# Mutating a nanobody against a Sphingomonas DUF3617 protein

The target is a DUF3617 family protein from Sphingomonas.

Target sequence: MTGRVRYAFLGVALTAAAPATLLSQIAPGLWEFSGPRNAPVRRVCLREPEVLARVEHQRRNCTQSIVRNDSITAIVDYTCPGAGFGNSKITMLTPRSMRIETQGISGEAPFAYVVQARRIGPCPAH

Starting nanobody, numbered sequentially along the chain: DVQLQESGGGLVQAGGSLRLSCAASGSITSFNNVGWWRQAPGKEREFVARISLSGITNLADSVKGRFTISIDSAENTLALQMNRLKPEDTAVYYCFAMLGGFYWGQGTQVTVSS

A model of the two together, with the target as the first chain:
């Protein structure tokens, strides 16, 4: 006697994970910025990924607009009252290694340059 | 390969108004940021105002409340409305545009007499 089984499974929601955005993939920690040519290497303790975009205006209280944030490219426009503004295009090489093209106004002076940023470890205790 | 041309400068008495325009050889809405700088005689260039592609505006403290920056997409121009002009606003005004670098206009003279 052949049995027939009817499918009674309704309401199973399959959730697909969205591809991670570039800014969501930035690990907090100690980041090292290299470039432009002849500029000293800079190290910054990052807690928030948006600070990576503020290469010229690090450690400032700024507001920002995210123009693009896909898995390999982010474009961030930011404003730092009294200190200028910038626009940064971040290209992910790895989650710990980025190329940043940045331009804007720092105080009264224009800037435009490219830096490489890489995470080199945890932030120092003090 | 981007060309910017300012217009609308001139001589005006203190308290008066001027409207500067900047025309671009390409679409002005294609730039990440557009804005205005100025340079007074014997001084370094000074930021005046910018407007970003997302519509964020910033003005220097010295002009805040008196100047307004806008884009006219139909005319493909950037404008600076300058009200309540002061003698210290006397300068050559430069249009700038940002896309992977800076592009500058040739400047237009604004002279404010007391």
């Amino acid at each position: 006697m052949t049995g027939r089984v009817r499918y009674a499974f309704l309401g199973v929601a399959l959730t697909a994970a969205a591809p991670a955005t570039l800014l969501s993939q930035i690990a907090p920690g100690l980041w090292e910025f290299s470039g432009p040519r002849n500029a000293p290497v800079r190290r910054v303790c990052l807690r928030e990924p948006e600070v990576l975009a503020r290469v010229e205006h690090q450690r400032r209280n700024c507001t920002q607009s995210i123009v693009r944030n896909d898995s390999i490219t982010a474009i961030v426009d930011y404003t730092c009252p009294g200190a200028g503004f910038g626009n940064s295009k971040i290209t992910m090489l790895t989650p710990r290694s980025m190329r940043i093209e940045t331009q804007g106004i720092s105080g009264e002076a224009p800037f435009a340059y490219v830096v490489q940023a890489r995470r080199i470890g945890p932030c120092p205790a003090h | 390969d981007v060309q910017l041309q300012e217009s609308g400068g001139g001589l005006v008495q203190a308290g008066g108004s001027l409207r500067l325009s900047c025309a671009a050889s390409g679409s002005i809405t294609s730039f990440n940021n557009v804005g205005w700088w100025r340079q007074a005689p014997g001084k370094e260039r000074e930021f005046v105002a910018r407007i970003s592609l997302s519509g964020i505006t910033n003005l220097a403290d010295s002009v805040k409340g008196r100047f307004t920056i806008s884009i006219d997409s139909a005319e493909n121009t950037l404008a600076l409305q300058m009200n309540r002009l002061k003698p210290e606003d006397t300068a050559v005004y430069y249009c700038f545009a940002m896309l992977g670098g800076f592009y500058w206009g040739q400047g237009t003279q604004v002279t404010v007499s007391s």

Every structure and binding effect here is predicted by computer rather than measured.

## S54L and M98S

Are the binder mutations S54L and M98S predicted to compromise binding?

Result: Yes, severely, so the starting design remains the running best. S54 in CDR2 only grazes target S65, whereas M98 in CDR3 rests against target F85, Q103 and G104. Serine may be too small and polar to replace methionine, but the mutant cannot be placed reliably, and neither mutation can be singled out.

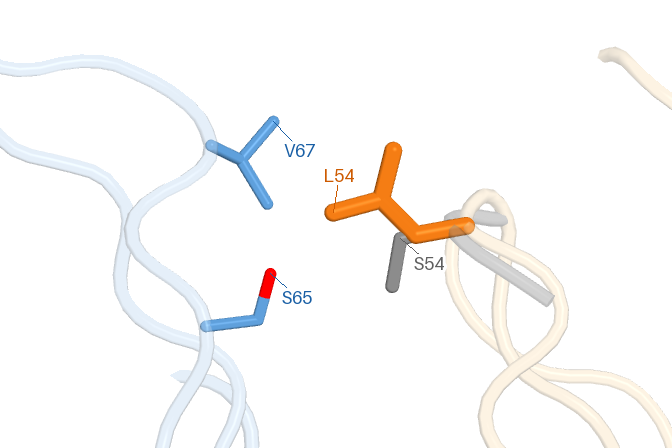
S54L near target S65 and V67, overlaid on the earlier pose, with the old side chain gray, the new one orange and target residues blue. Throughout, dashed lines are the polar contacts of just the one model drawn; only those that persist from model to model count as bonds in the text.

## N33T and L99R

Can N33T with L99R be regarded as beneficial for engaging the target?

Result: Yes, the pair improves predicted binding and joins the running best. In CDR1, T33 keeps the contact with target F85 but gives up asparagine's hydrogen bond to target D77. CDR3 position 99 only brushes target Q103 before and after. Threonine's methyl group may suit the aromatic neighbour, though either mutation could be responsible.

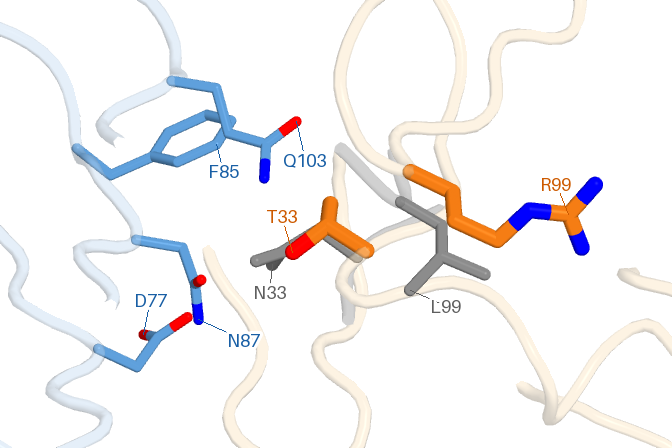
N33T and L99R with target D77, F85, N87 and Q103.

## T33S and F96Y

Does the T33S, F96Y mutant gain or lose affinity compared with the running best?

Result: It loses much of its predicted affinity. Binder T33 lies against target F85, which F96 in CDR3 also skims. No dependable complex emerges for the mutant. Removing a methyl group and adding a hydroxyl may leave the surroundings of that ring too polar.

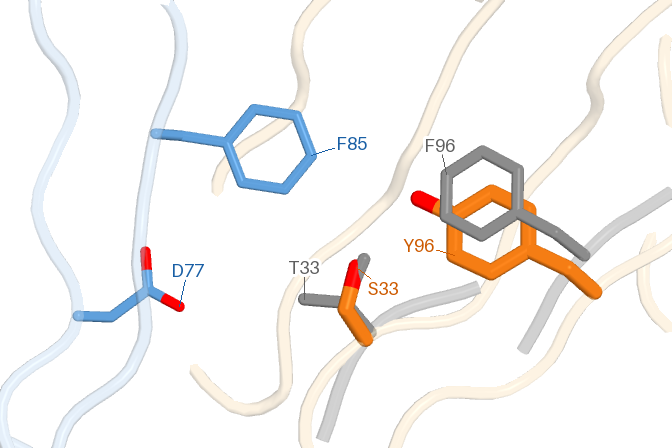
T33S and F96Y with target D77 and F85.

## R50L

Does R50L compromise binding?

Result: Yes, predicted binding weakens. R50 in CDR2 forms a salt bridge with target D77, hydrogen-bonds to target T79 and leans on target F85. Leucine retains only the F85 contact, and the binder shifts, losing hydrogen bonds to target T79 and E108 from other positions too. Hydrophobic contact alone apparently cannot replace arginine's charged tip.

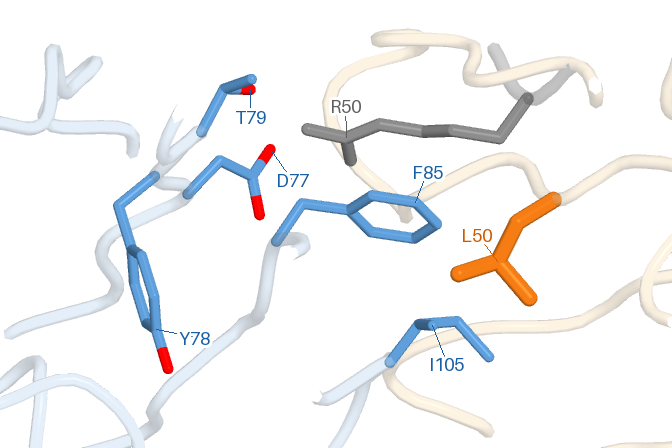
R50L with target D77, Y78, T79, F85 and I105.

## S54Y and F102L

Can S54Y with F102L be considered beneficial?

Result: Yes, predicted binding improves, and both are carried forward. Where serine scarcely reaches the target, Y54 covers target V67, I75 and N87, plausibly burying a largely hydrophobic patch. In CDR3, L102 keeps phenylalanine's contacts with target I105 and P110 but not G104. Binder N32 also gains a hydrogen bond to target N87. The credit belongs to the pair.

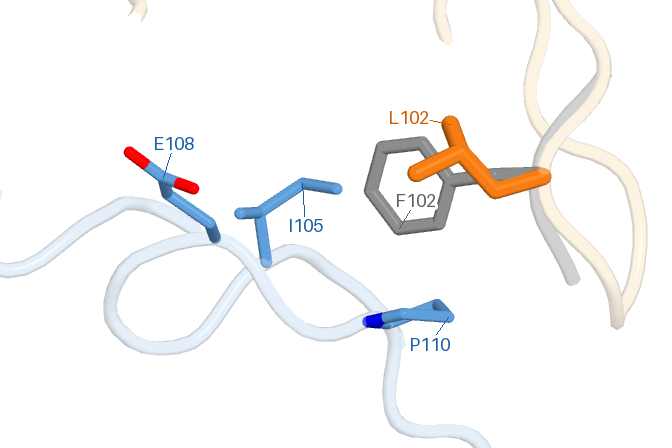
F102L with target I105, E108 and P110, the old binder overlaid on the new pose.

## R50H and R99G

Is affinity gained or lost with R50H and R99G?

Result: Predicted affinity falls sharply, leaving no trustworthy binding geometry. Binder R50 engages target D77, T79, F85 and the Y78 backbone, while binder R99 hardly meets target Q103. Histidine, shorter and mostly neutral, probably cannot sustain that network, and glycine may also loosen CDR3.

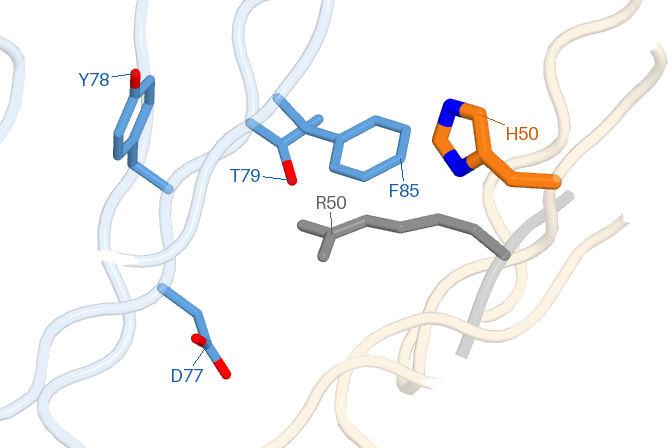
R50H with target D77, Y78, T79 and F85.

## T33N

Does T33N, a return to the starting residue, compromise binding?

Result: Yes, predicted binding suffers greatly. Asparagine only skims target F85, where threonine sits snugly, and hydrogen bonds from binder N32, R50 and G100 to target N87, Y78 and Q103, respectively, disappear. This single mutation shows that T33 matters in the running best, perhaps because its branched side chain steadies the surrounding loops.

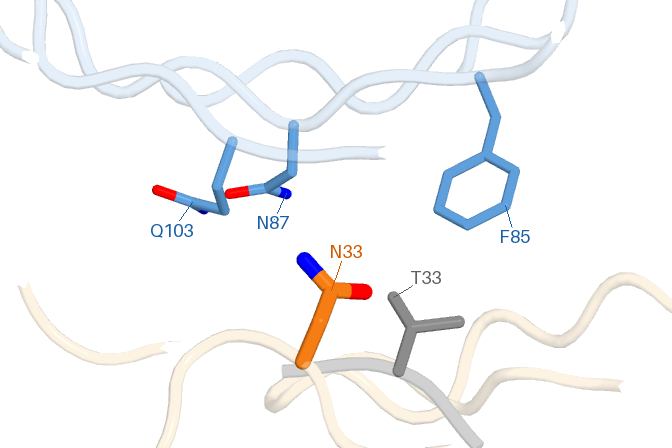
T33N with target F85, N87 and Q103.

## R50K and Y54D

Are R50K and Y54D beneficial for engaging the target?

Result: No, they are predicted to be highly detrimental, and the mutant's placement is uncertain. Lysine keeps the charge facing target D77 but lacks arginine's broad hydrogen-bonding group. Aspartate replaces the ring lying on target V67 and I75 with a negative charge. Either could be costly.

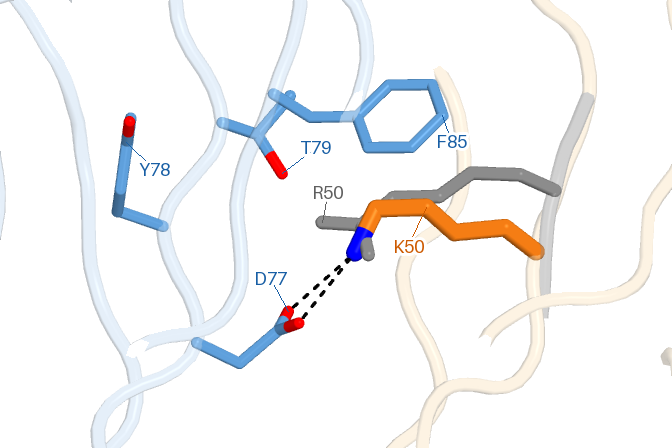
R50K with target D77, Y78, T79 and F85.

## G100L and L102M

Does the G100L, L102M mutant gain or lose affinity?

Result: It loses heavily in predicted affinity. Yet CDR3 position 100 keeps its backbone hydrogen bond to target Q103, and M102 meets target I105 and P110 just as leucine does. The contacts do not explain the loss.

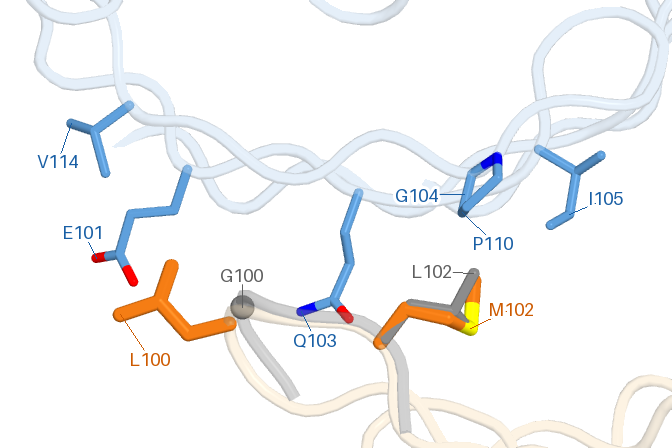
G100L and L102M with target E101, Q103, G104, I105, P110 and V114, the old binder overlaid on the new pose.

## I56L and G100R

Do I56L and G100R compromise binding?

Result: Yes, computed binding is far poorer. In the running best, I56 in CDR2 sits against target S65 and D77, and G100 makes the backbone hydrogen bond to target Q103. Altered branching or added bulk could disturb these contacts, but there is no reliable mutant complex to inspect.

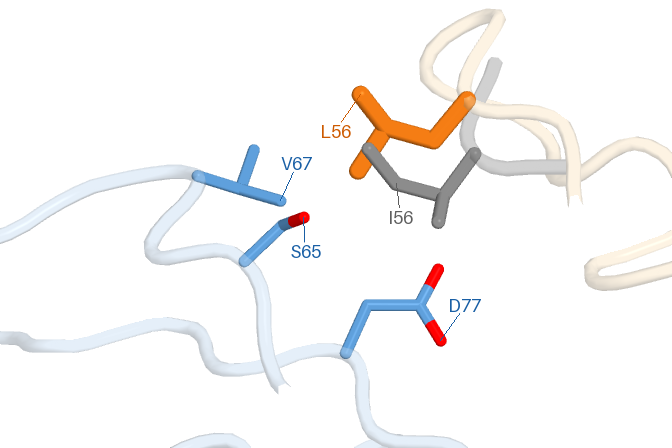
I56L with target S65, V67 and D77.

## S52N and F96A

Can S52N with F96A be counted as beneficial?

Result: No, the predicted effect is strongly detrimental, with no convincing fit to the target. S52 in CDR2 hydrogen-bonds to target D77, and binder F96 now rests on target F85. Asparagine may be too long for the first role and alanine too small for the second.

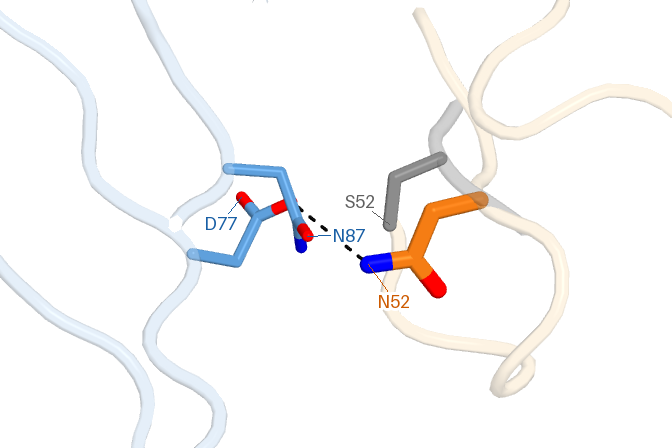
S52N with target D77 and N87.

## N32Q and Y54F

Do N32Q and Y54F raise or lower affinity?

Result: They lower predicted affinity steeply, and the bound arrangement is unresolved. Binder N32 hydrogen-bonds to target N87 and touches target Q103, so the longer glutamine may overshoot. Phenylalanine keeps the ring that covers target V67, I75 and N87 but lacks the hydroxyl. Which conservative change matters is unclear.

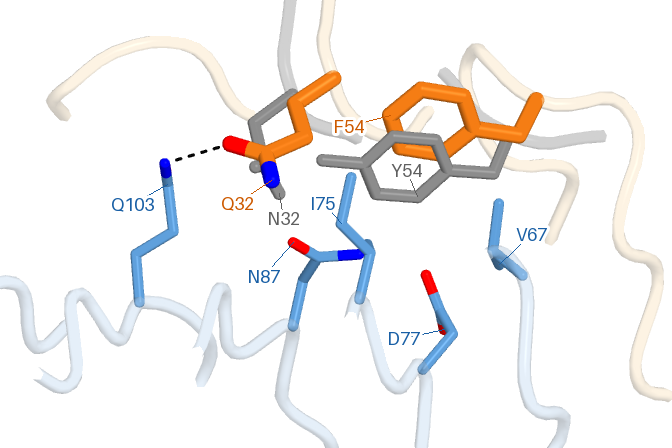
N32Q and Y54F with target V67, I75, D77, N87 and Q103.

## S52R and F96L

Is binding compromised by S52R and F96L?

Result: Yes, predicted binding is much worse, and no credible complex forms. Arginine might seem a good partner for target D77, but binder R50 already pairs with it, and serine's place may be too cramped. Leucine also removes an aromatic partner of target F85.

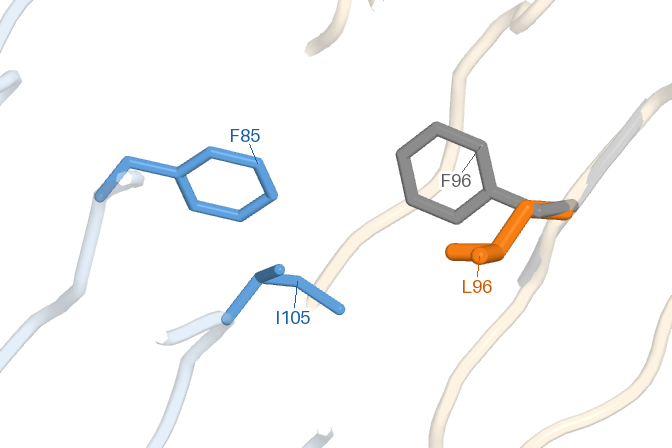
F96L with target F85 and I105, overlaid on the earlier pose.

## I56M

Can I56M be regarded as beneficial?

Result: No, it is very detrimental to modelled binding. Methionine still contacts target S65 and D77, but binder R50 loses its hydrogen bonds to target Y78 and T79, and binder Y54 leaves target N87. A new bond from binder N58 to target T79 apparently does not compensate. The longer side chain may unsettle its neighbours.

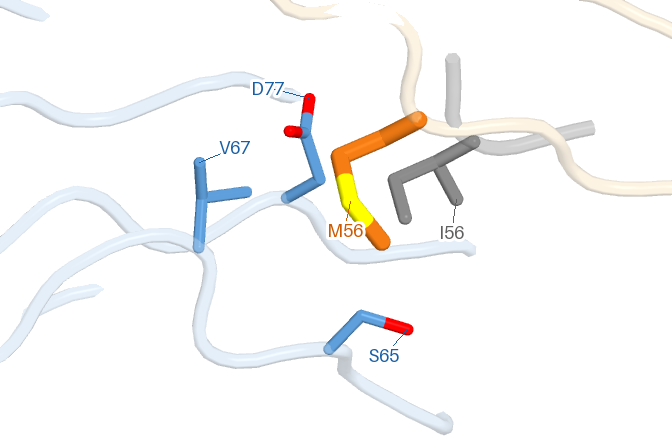
I56M with target S65, V67 and D77.

## F96P

Does F96P gain or lose affinity relative to the running best?

Result: It loses a great deal of predicted affinity. Phenylalanine lies against target F85, whereas proline makes no lasting contact. The binder shifts, and its T33 also parts from target F85. Both the missing ring and proline's backbone constraint may contribute.

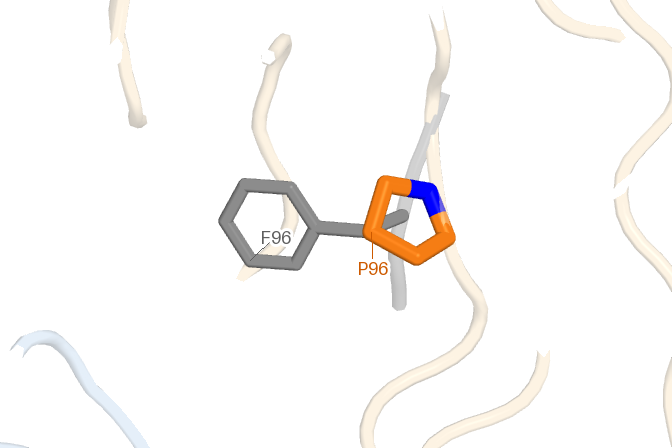
F96P, with the old binder overlaid on the new pose and no target residue near enough to draw.

## I56T and M98V

Do I56T and M98V compromise binding?

Result: No, predicted binding is about the same, and the running best stays unchanged. Binder T56 trades contact with target S65 for a hydrogen bond to target D77. Binder V98 keeps methionine's contacts with target Q103 and I105 but not G104. The mutations could each be neutral, or they could cancel.

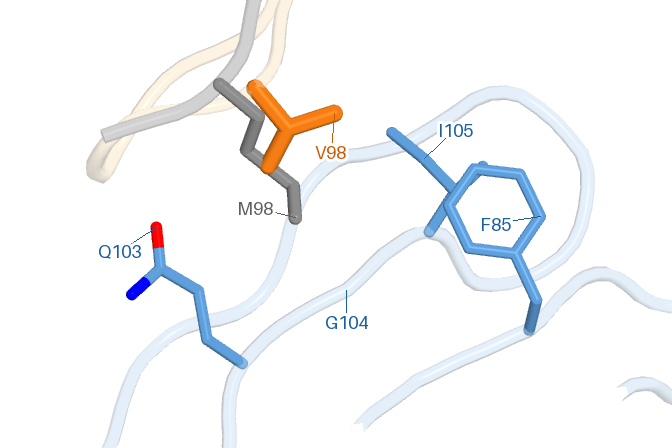
M98V with target F85, Q103, G104 and I105.

## I56L

Is I56L beneficial on its own?

Result: No, it greatly weakens predicted binding. Leucine keeps contact with target D77 but not S65. As with I56M, binder R50 loses its hydrogen bonds to target Y78 and T79, and here binder N32 also loses its bond to target N87. Branching next to the backbone, shared by isoleucine and threonine, may be what this position needs.

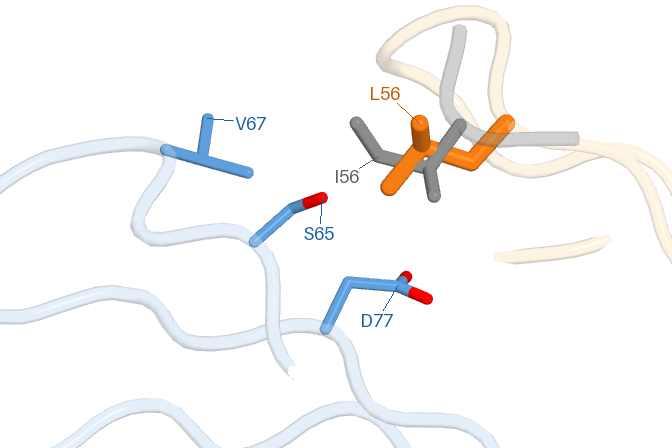
I56L with target S65, V67 and D77.

## M98V

Does M98V alone gain or lose affinity?

Result: It gains predicted affinity and becomes the running best. Valine touches only target I105, where methionine also reaches target Q103 and G104, so added contact does not explain the gain. A compact, less flexible side chain may steady CDR3. The outcome also suggests that I56T offsets this benefit when the two are paired.

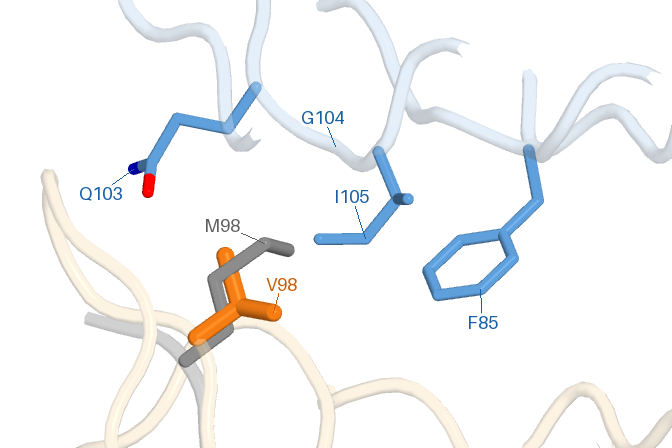
M98V with target F85, Q103, G104 and I105.

## The resulting design

The overall best carries N33T, S54Y, M98V, L99R and F102L. Its predicted binding is far better than that of the starting design, and its interface is modelled with moderate confidence.

Final sequence: DVQLQESGGGLVQAGGSLRLSCAASGSITSFNTVGWWRQAPGKEREFVARISLYGITNLADSVKGRFTISIDSAENTLALQMNRLKPEDTAVYYCFAVRGGLYWGQGTQVTVSS

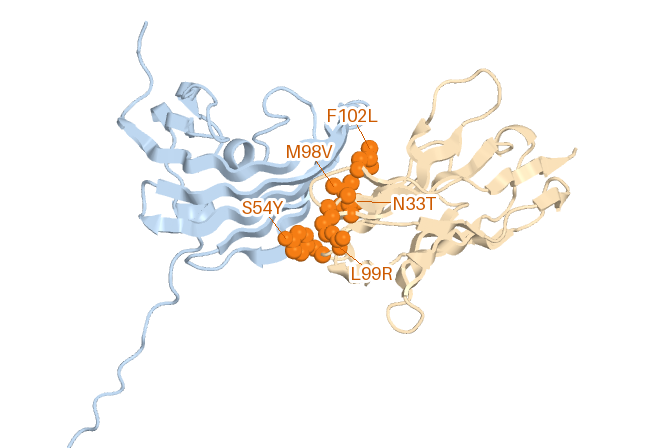
The whole final complex, with the target pale blue, the binder pale orange and side chains that differ from the start as orange spheres.

## What this target wants from a binder

The predictions favor a polar anchor around target D77: arginine at binder position 50, which also reaches target Y78 and T79, supported by a small hydrogen-bonding S52 and a beta-branched I56. Around target F85, they favor threonine at binder position 33 and phenylalanine at 96. Binder N32 and G100 supply hydrogen bonds to target N87 and Q103.

On the hydrophobic patches, the favored design sets Y54 against target V67 and I75, compact V98 against target I105, and L102 against target I105 and P110. Support for binder N32, S52, Y54, R99, G100 and L102 comes only from paired mutations, so it is less certain.

The predictions argue against replacing binder R50, restoring asparagine at 33, placing proline at 96, or using leucine or methionine at 56. Even a similar side chain can be costly here, apparently by disturbing its neighbours' hydrogen bonds.